# Shaping a nanobody against a bacterial acetyltransferase-like enzyme

The target, a bacterial enzyme of the isoleucine patch superfamily: MRTPLPVDDLPVGCGISAAEFAALTCYCNASDNGPDDERRARLLGFGNGVKVAPGAIIRIGDNEIGENSFIGLYAYLNGDVRIGRNVLIGPHCSLLAGNHRFDPATQAFTRRDLARPITVGDGTWLGSGCTVTNGVAVGRCNLICANAVITRDTPDYAIMAGTPARQIGRIDPETGDYIWFDRKTEESR

The starting nanobody: EVQLVESGGGLVQPGGSLRLSCAASGVTASSTVMGWFRQAPGKGREFVATHRRTRRKSRTNYADSVKGRFTISRDNAGNSVYLQMNSLRAEDTAVYYCLFLVQIDDDTGGQRLYWGQGTQVTVSS

Structure prediction before any mutation:
């Protein structure tokens, strides 16, 4: 049974009480793949096998998350983000289906502009800290290496890396082997 | 102030039916999710059913234990959600809680979860 946190006990200047801070610390340290992550997904109205790790932020309610997909710690899904089935979203990924357009009349970016959906194909793994920008379609069964920034659509079975990301290999759908496009780079660095 | 009030619980025989209702007051923004969880004595609160609505489509999800027997629906004009429970079994005995996930900021997409106080369902001969 959880005790409600009284508003009057909030510390001045921080916005949360000592008890809330301790509870949040415990919450964020809890198991990423346990029943709480499944419960969190159900509270957000997602379907069978979906898990949402602590600290993940899912904003603007057009999001879709397919069965058995995992949304990692502190992932940020903003806008119309459509996640397929069996997708792994690593911790701290940002999927940003939003847009701002420079307005020369005001010399500033608009507060809102035309946004296009982000899609992530079935079976894809986004490594830790990846960014996907507005309107990008990430293909099926991609390996998106850690800290990659995906600014353009990717083909199915791609291995993507870098900022901005480029394809550095592919996954053989029959064998599961990784096939690297530029293997000399790894040895000669 | 948002308040959720469940009704429609009670005592029913195995194989019987009940219809739960949950009415929200103080909600001025759209609700992305409306749903039902339940808690049997000595157990944790478990998922029963949700209705998730976006601007594009809606979807319902059910716990495996209730599929085919329970139907969730929501009022198009109001802020109410319903749970039609058919072919009730002893293991359905629990306190049933409704929940609403309300979008509170259209620009940032901020959302807030509200719970009802619960309504008792008892399935017994």
């Amino acid at each position: 049974m959880r005790t409600p946190l009284p508003v009057d006990d909030l510390p001045v200047g921080c916005g949360i009480s000592a008890a809330e801070f301790a509870a949040l610390t415990c919450y964020c340290n809890a198991s990423d793949n346990g029943p709480d992550d499944e419960r969190r997904a159900r509270l957000l109205g997602f379907g069978n096998g979906v898990k949402v790790a602590p600290g993940a932020i899912i904003r603007i309610g057009d999001n879709e998350i397919g069965e058995n997909s995992f949304i990692g710690l502190y992932a940020y899904l903003n806008g119309d983000v459509r996640i397929g089935r069996n997708v792994l979203i690593g911790p701290h990924c940002s999927l940003l289906a939003g847009n701002h357009r420079f307005d020369p009349a005001t010399q500033a970016f608009t507060r809102r502009d035309l946004a296009r959906p982000i899609t992530v194909g079935d079976g894809t793994w986004l490594g830790s800290g990846c960014t996907v920008t507005n309107g990008v379609a990430v293909g099926r069964c991609n390996l998106i290496c850690a800290n990659a920034v995906i600014t353009r659509d990717t083909p199915d079975y791609a291995i993507m890396a870098g900022t901005p990301a480029r394809q550095i290999g592919r996954i053989d759908p029959e064998t599961g082997d990784y096939i690297w496009f530029d293997r000399k780079t790894e040895e000669s660095r | 102030e948002v308040q959720l009030v469940e009704s429609g619980g009670g005592l029913v025989q195995p194989g019987g039916s009940l219809r739960l209702s949950c009415a929200a007051s103080g909600v001025t923004a759209s609700s992305t999710v409306m749903g039902w969880f339940r808690q049997a004595p000595g157990k944790g609160r478990e998922f029963v059913a949700t209705h998730r609505r976006t601007r594009r489509k809606s979807r319902t999800n059910y716990a495996d234990s209730v599929k085919g027997r329970f139907t969730i629906s929501r009022d198009n004009a109001g802020n109410s959600v319903y749970l039609q429970m058919n072919s009730l079994r002893a293991e359905d005995t629990a306190v049933y809680y409704c929940l609403f996930l309300v979008q509170i900021d259209d620009d940032t997409g901020g959302q807030r979860l509200y719970w009802g106080q619960g309504t008792q369902v008892t399935v017994s001969s």

The target site runs from a helix (Arg42, Leu43, Leu44) through Gly45 to a strand and loop spanning Ile58 to Glu64, with Asn78 to Arg82 nearby. The binder's framework covers the helix, CDR2 meets the target's acidic Asp62, Glu64 and Asp80, and CDR3 follows the strand. Numbering is sequential along each chain, rather than by an antibody scheme.

All structures and binding outcomes here are computed, not measured. Each step mutates the template, the best design so far, which is replaced only when a variant ranks higher.

## The strand and the acidic loop

Step 1 introduces T32I, T54V and G109Y, and is predicted to improve binding. Binder Gly109 offers only a backbone hydrogen bond to target Ile60, whereas tyrosine lies against target Arg59, Ile60, Gly61 and Gly79. Glycines leave backbone exposed, which plausibly suits a flat ring. Binder Ile32 gains contact with target Gly61 and Asp62, Val54 shifts to target Glu64, and Arg53 forms a salt bridge with target Asp62. The credit cannot be divided, and all three mutations enter the template.

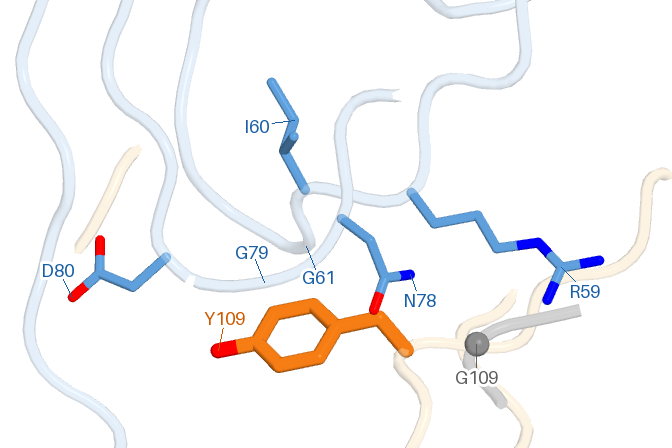
G109Y beside target Arg59 to Gly61 and Gly79, with the old side chain gray, the new one orange and the target blue. Here and below, any dashes link polar atoms that lie close in one sampled model; a bond that most other predictions lack is treated as absent in the text.

Step 2, with R53T, L101M and Y109S, ranks far lower. No reliable complex emerges, so only the template's contacts offer clues: threonine cannot keep the salt bridge to target Asp62, and serine is too small to replace the ring.

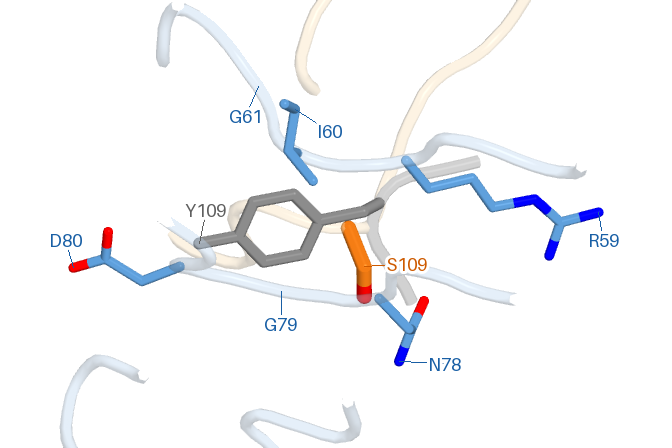
Y109S near target Arg59, Ile60, Gly61 and Gly79.

In step 3, R52K, R53L and R55Y are predicted to impair binding severely, and the binder's placement becomes uncertain. In the template, Arg52 hydrogen-bonds to the target backbone at Leu44, Gly61 and Asn63, a network that lysine's single amino group is unlikely to reproduce. The other mutations remove the charges that pair with target Asp62 and Asp80.

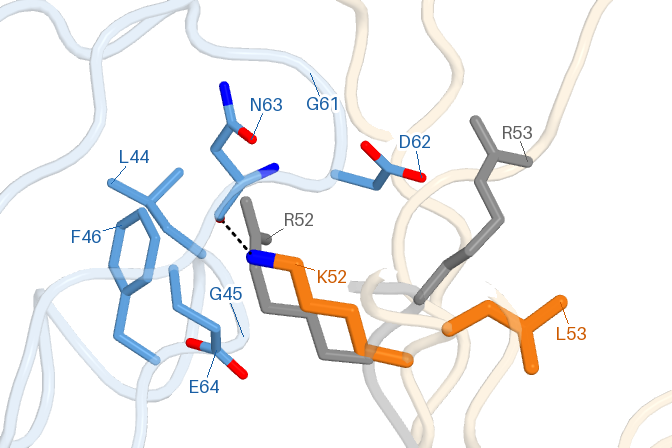
R52K and R53L with target Leu44 to Phe46 and Gly61 to Glu64.

Step 4 combines R55S, Y109F and G110H, and predicted binding is greatly reduced. Binder Phe109 keeps the ring's contacts, and position 110 remains peripheral. Ser55, however, loses the arginine's hydrogen bonds to target Asp62 and Asn63 and its salt bridge to target Asp80. The binder also shifts, suggesting that Arg55 helps hold it in place.

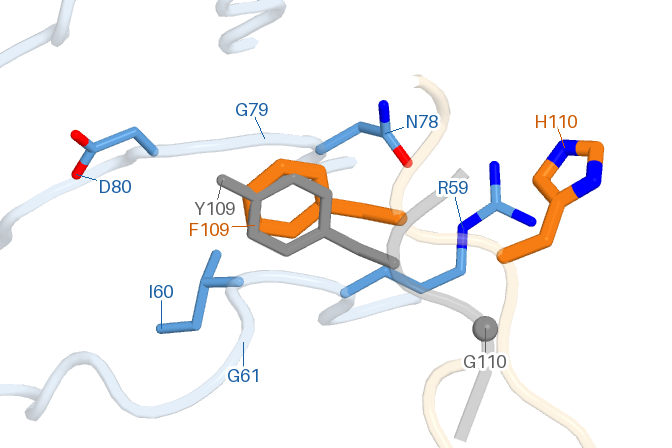
Y109F and G110H beside target Arg59 to Gly61 and Asn78 to Asp80.

With V54T, D106K and L113F, step 5 is predicted to bind worse. Binder Thr54 adds a hydrogen bond to target Glu64 and Phe113 reaches target Leu43, while Lys106 finds no lasting partner. Contacts with target Arg42, Gly45 and Asp62 are lost elsewhere and may outweigh these gains.

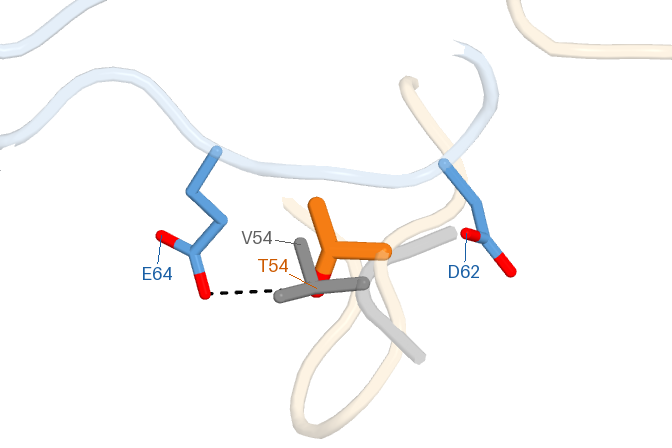
V54T with target Asp62 and Glu64.

Step 6 tries V33I, R55F and L99F, and ranks much lower. The complex is too uncertain to interpret, although a phenylalanine at binder position 55 has neither a charge for target Asp80 nor a side-chain donor for target Asn63.

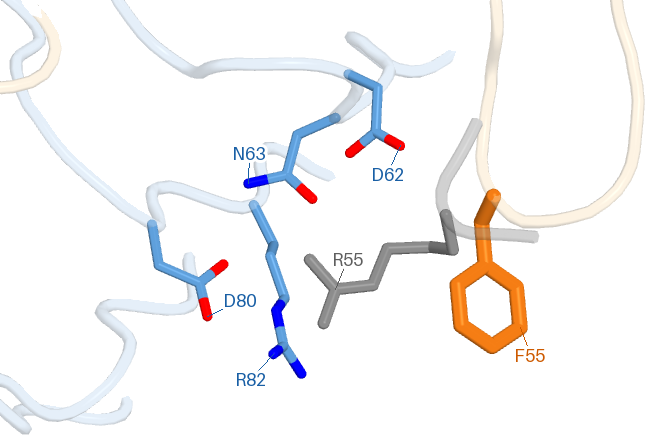
R55F near target Asp62, Asn63, Asp80 and Arg82.

In step 7, R53D, T108E and Y109F are predicted to be very harmful. Binder Phe109 again preserves the ring's contacts, and Glu108 keeps a backbone hydrogen bond to target Asn78 while adding one to target Arg59. Asp53 replaces a salt-bridge partner of target Asp62 with a like charge, a plausible cost beside an acidic loop.

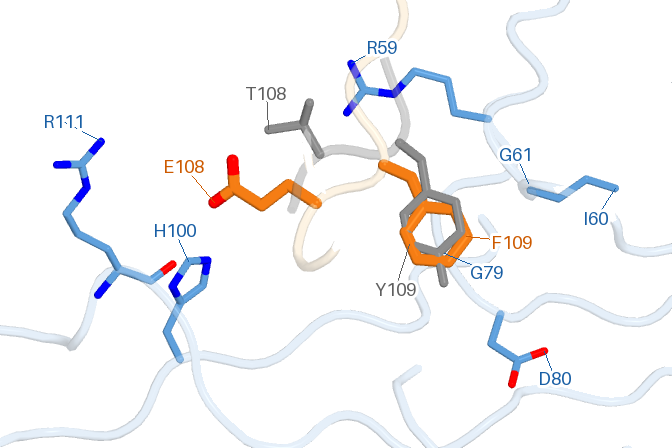
Y109F and T108E with target Arg59 to Gly61, Gly79 and Asp80.

Step 8 makes V33T, R53S, V54T and Y109G, and predicted binding falls sharply. No dependable arrangement is found. Removing both the charge facing target Asp62 and the ring over target Gly61 is a possible cause.

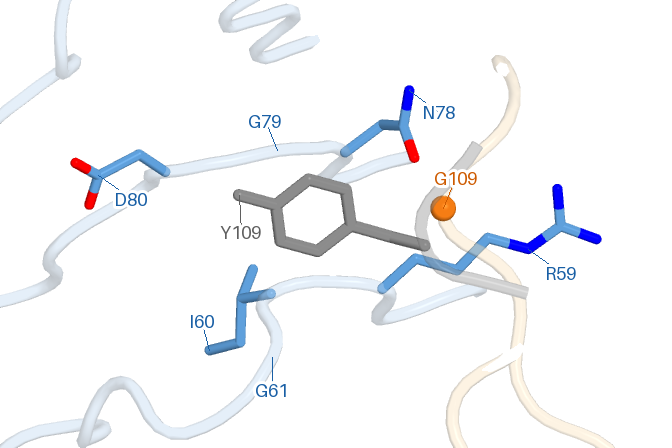
Y109G beside target Arg59 to Gly61 and Gly79.

Step 9, carrying D106E, Y109G and Q111N, is predicted to bind far worse. Binder Glu106 makes no stable contact, and Asn111 retains the hydrogen bond to the backbone of target Ile58. Gly109 merely grazes target Arg59. With the rest of the interface intact, the missing ring is the likeliest explanation.

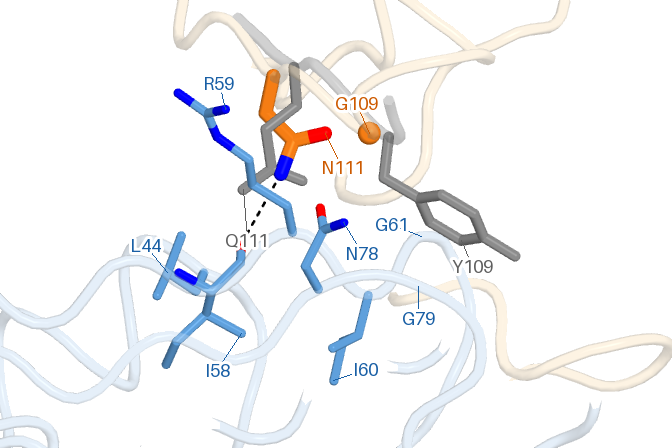
Y109G and Q111N with target Leu44, Ile58 to Gly61 and Gly79.

In step 10, R53S, Y109G and Q111N greatly reduce predicted binding. The new contacts cannot be trusted, but as in step 8 the binder lacks both Arg53 and Tyr109.

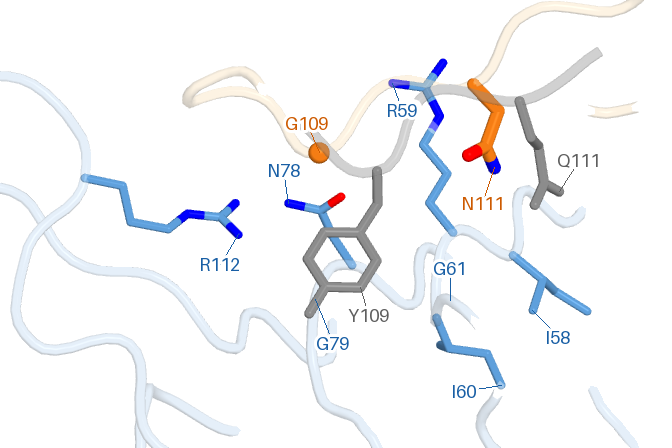
Y109G and Q111N near target Ile58 to Gly61, Asn78 and Gly79.

Step 11 brings R53L, V54Q, Q103G and D107G, and ranks far below the template. Binder Leu53 still touches target Asp62, and Gln54 still meets target Glu64, but leucine supplies no complementary charge. The glycines may also loosen CDR3, and some contacts with target Arg42, Leu44 and Gly45 disappear.

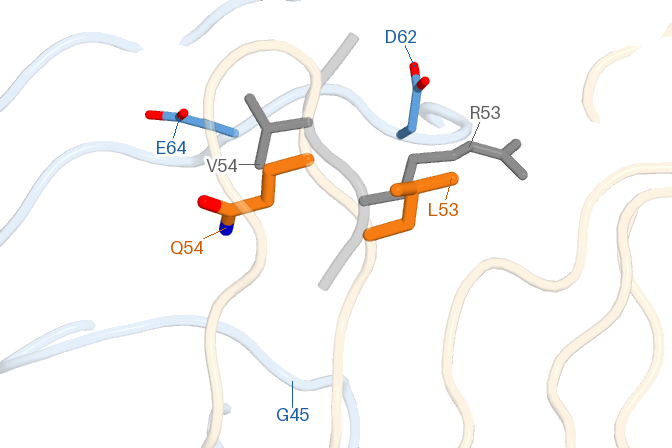
V54Q and R53L with target Gly45, Asp62 and Glu64.

V54T, Q103L and Q111N make up step 12, which is predicted to impair binding strongly. Binder Thr54 again hydrogen-bonds to target Glu64 while Arg53 loses its close fit against target Asp62. Here Asn111 also misses the backbone of target Ile58, and Leu103 has no steady partner. These modest changes do not fully explain so large a drop.

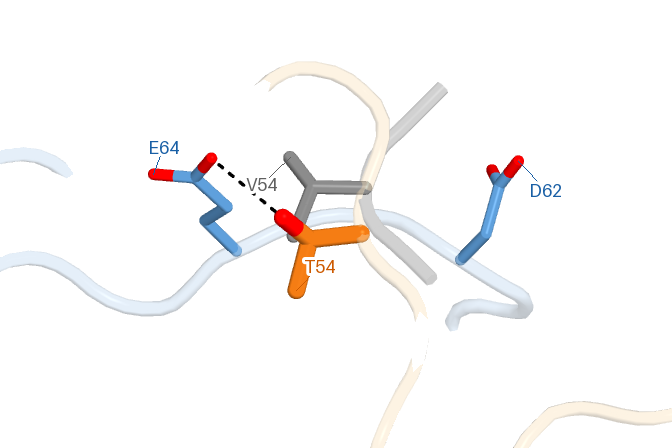
V54T beside target Asp62 and Glu64.

## The helix face and the CDR1 edge

Step 13 introduces S30R, K57T and L99Y, and predicted binding is improved. Binder positions 30 and 57 have no stable target contact before or after. Where Leu99 only brushes target Leu43, Tyr99 rests against it and hydrogen-bonds to its backbone, and binder Leu113 closes on the same leucine. Tyrosine's reach and hydroxyl probably help, even though binder Arg53 loses its salt bridge in this model. All three mutations are carried forward.

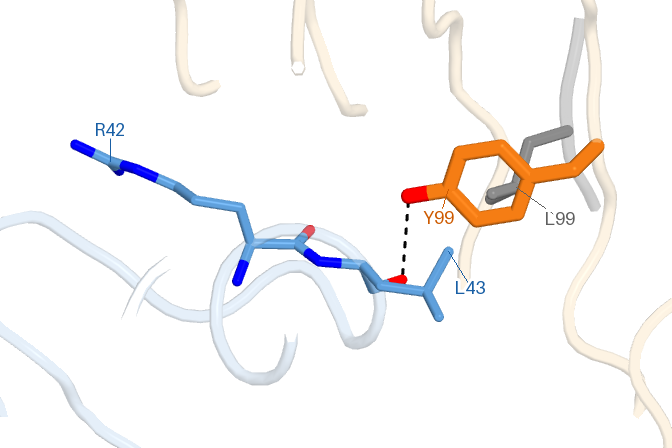
L99Y with target Arg42 and Leu43.

Step 14 adds R30K, S31V, V102I and Q111N, and ranks higher. Binder Lys30 forms a new salt bridge with target Asp62, the most visible candidate for the gain. Val31 and Ile102 make no lasting contact. Asn111 keeps the bond to target Ile58, so a mutation seen earlier in lower-ranked combinations appears tolerable here. All four join the template.

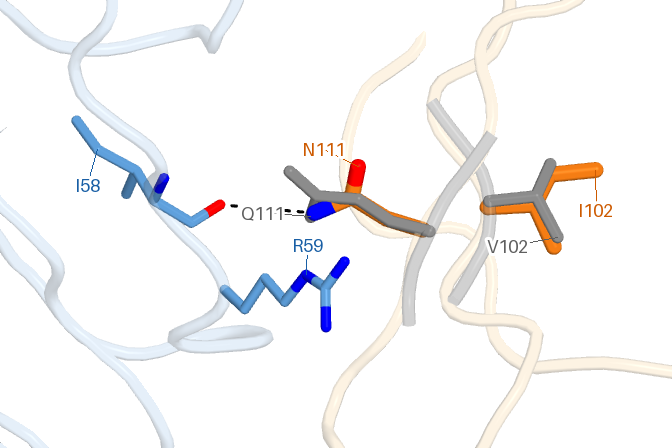
Q111N and V102I with target Ile58 and Arg59.

With I32F, V33L and R55T, step 15 is predicted to bind much worse. Binder Phe32 touches the same residues as isoleucine, while the larger Leu33 moves from target Gly45 to Leu44. Thr55 gives up the hydrogen bonds to the acidic loop and the salt bridge to target Asp80, echoing step 4.

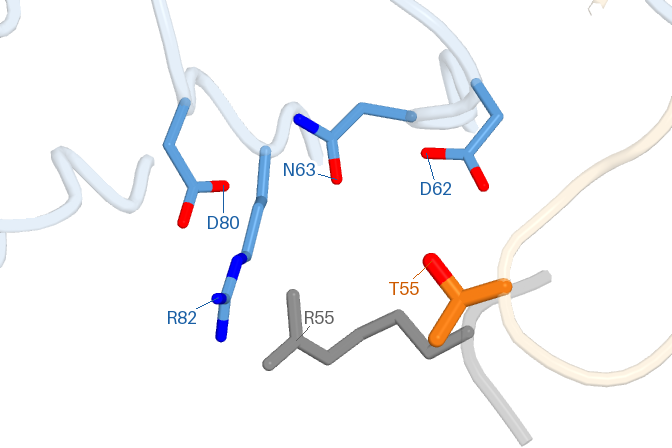
R55T near target Asp62, Asn63, Asp80 and Arg82.

Step 16 applies Y99A, Y109T and L113F, a set predicted to be very harmful. Binder Ala99 no longer reaches target Leu43, and Thr109 only skims target Arg59. Phe113 spreads across target Leu43 and Leu44, but apparently cannot compensate for the missing tyrosines.

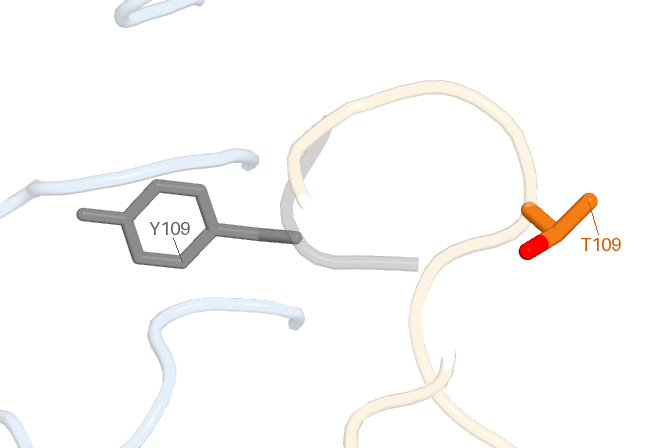
Y109T, with the old binder overlaid on the new pose and no target residue near enough to draw.

In step 17, V33T, T50V, Y99K and D107N rank far lower. Binder Thr33 and Val50 lose the snug fit against target Gly45, Lys99 leaves target Leu43, and Asn107 contributes little contact. Hydrogen bonds from binder Arg52 and Asn61 to target Leu44 and Gly45 also vanish, suggesting poorer seating at the helix end.

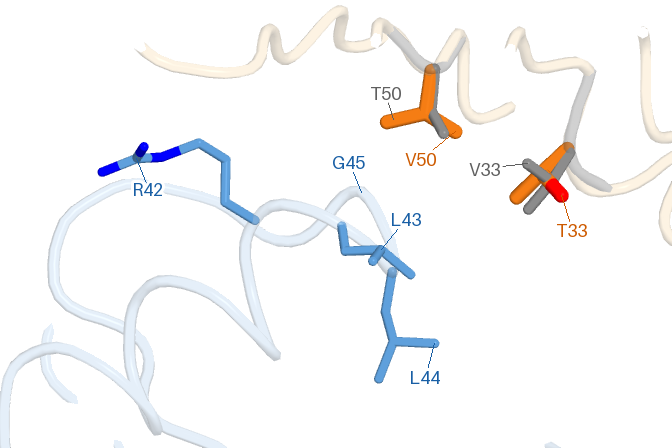
T50V and V33T beside target Arg42 to Gly45, with the old binder overlaid on the new pose.

Step 18 tests Y99H, L101K and L113V, and predicted binding is heavily reduced. The binder's shorter His99 and Val113 both lose target Leu43, while Lys101 brings a charge near target Leu44 and Ile58. This nonpolar patch probably ends up poorly covered.

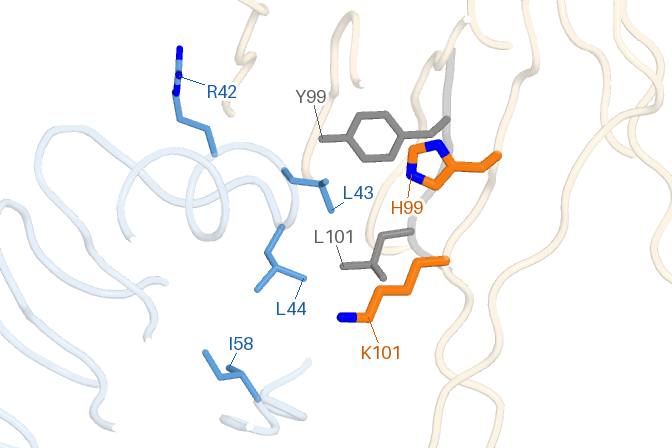
Y99H and L101K with target Arg42, Leu43, Leu44 and Ile58.

## The whole interface

The best design is the template from step 14, predicted to bind far better than the start. It carries S30K, S31V, T32I, T54V, K57T, L99Y, V102I, G109Y and Q111N.

Its sequence: EVQLVESGGGLVQPGGSLRLSCAASGVTAKVIVMGWFRQAPGKGREFVATHRRVRRTSRTNYADSVKGRFTISRDNAGNSVYLQMNSLRAEDTAVYYCYFLIQIDDDTYGNRLYWGQGTQVTVSS

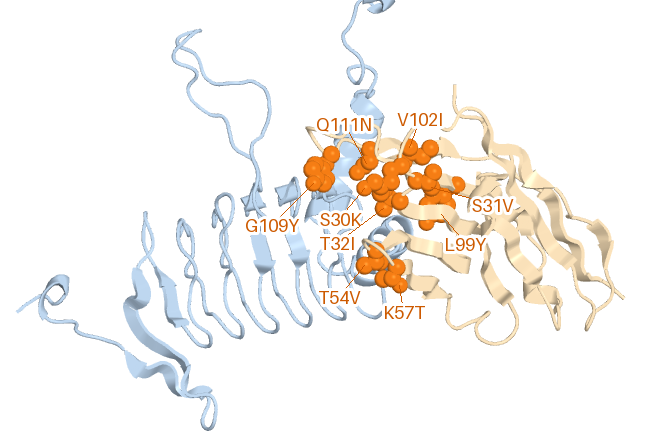
The final complex, with the target pale blue, the binder pale orange and side chains that differ from the start as orange spheres.

Because mutations always come in groups, preferences at single positions are inferences. At the target helix, the predictions favor nonpolar cover for Leu43 from binder Phe37, Tyr99, Leu113 and Trp115, with the tyrosine also bonding to the backbone. Compact Val33 and Thr50 suit target Gly45.

Around the acidic loop, they favor positive charge: binder Lys30 and Arg53 for target Asp62, binder Arg55 for target Asp80, and binder Arg59 for target Glu64. Binder Arg52 ties down the target backbone, while Ile32 and Val54 add nonpolar contact. Along the strand, they favor the broad ring of binder Tyr109 and an amide at position 111 for the backbone of target Ile58.

The predictions disfavor combinations that replace binder Arg53 or Arg55, shrink either tyrosine, or put charge against the helix leucines. They also give little reason to pursue an extra hydrogen bond, such as that of binder Thr54, when existing contacts are lost alongside it.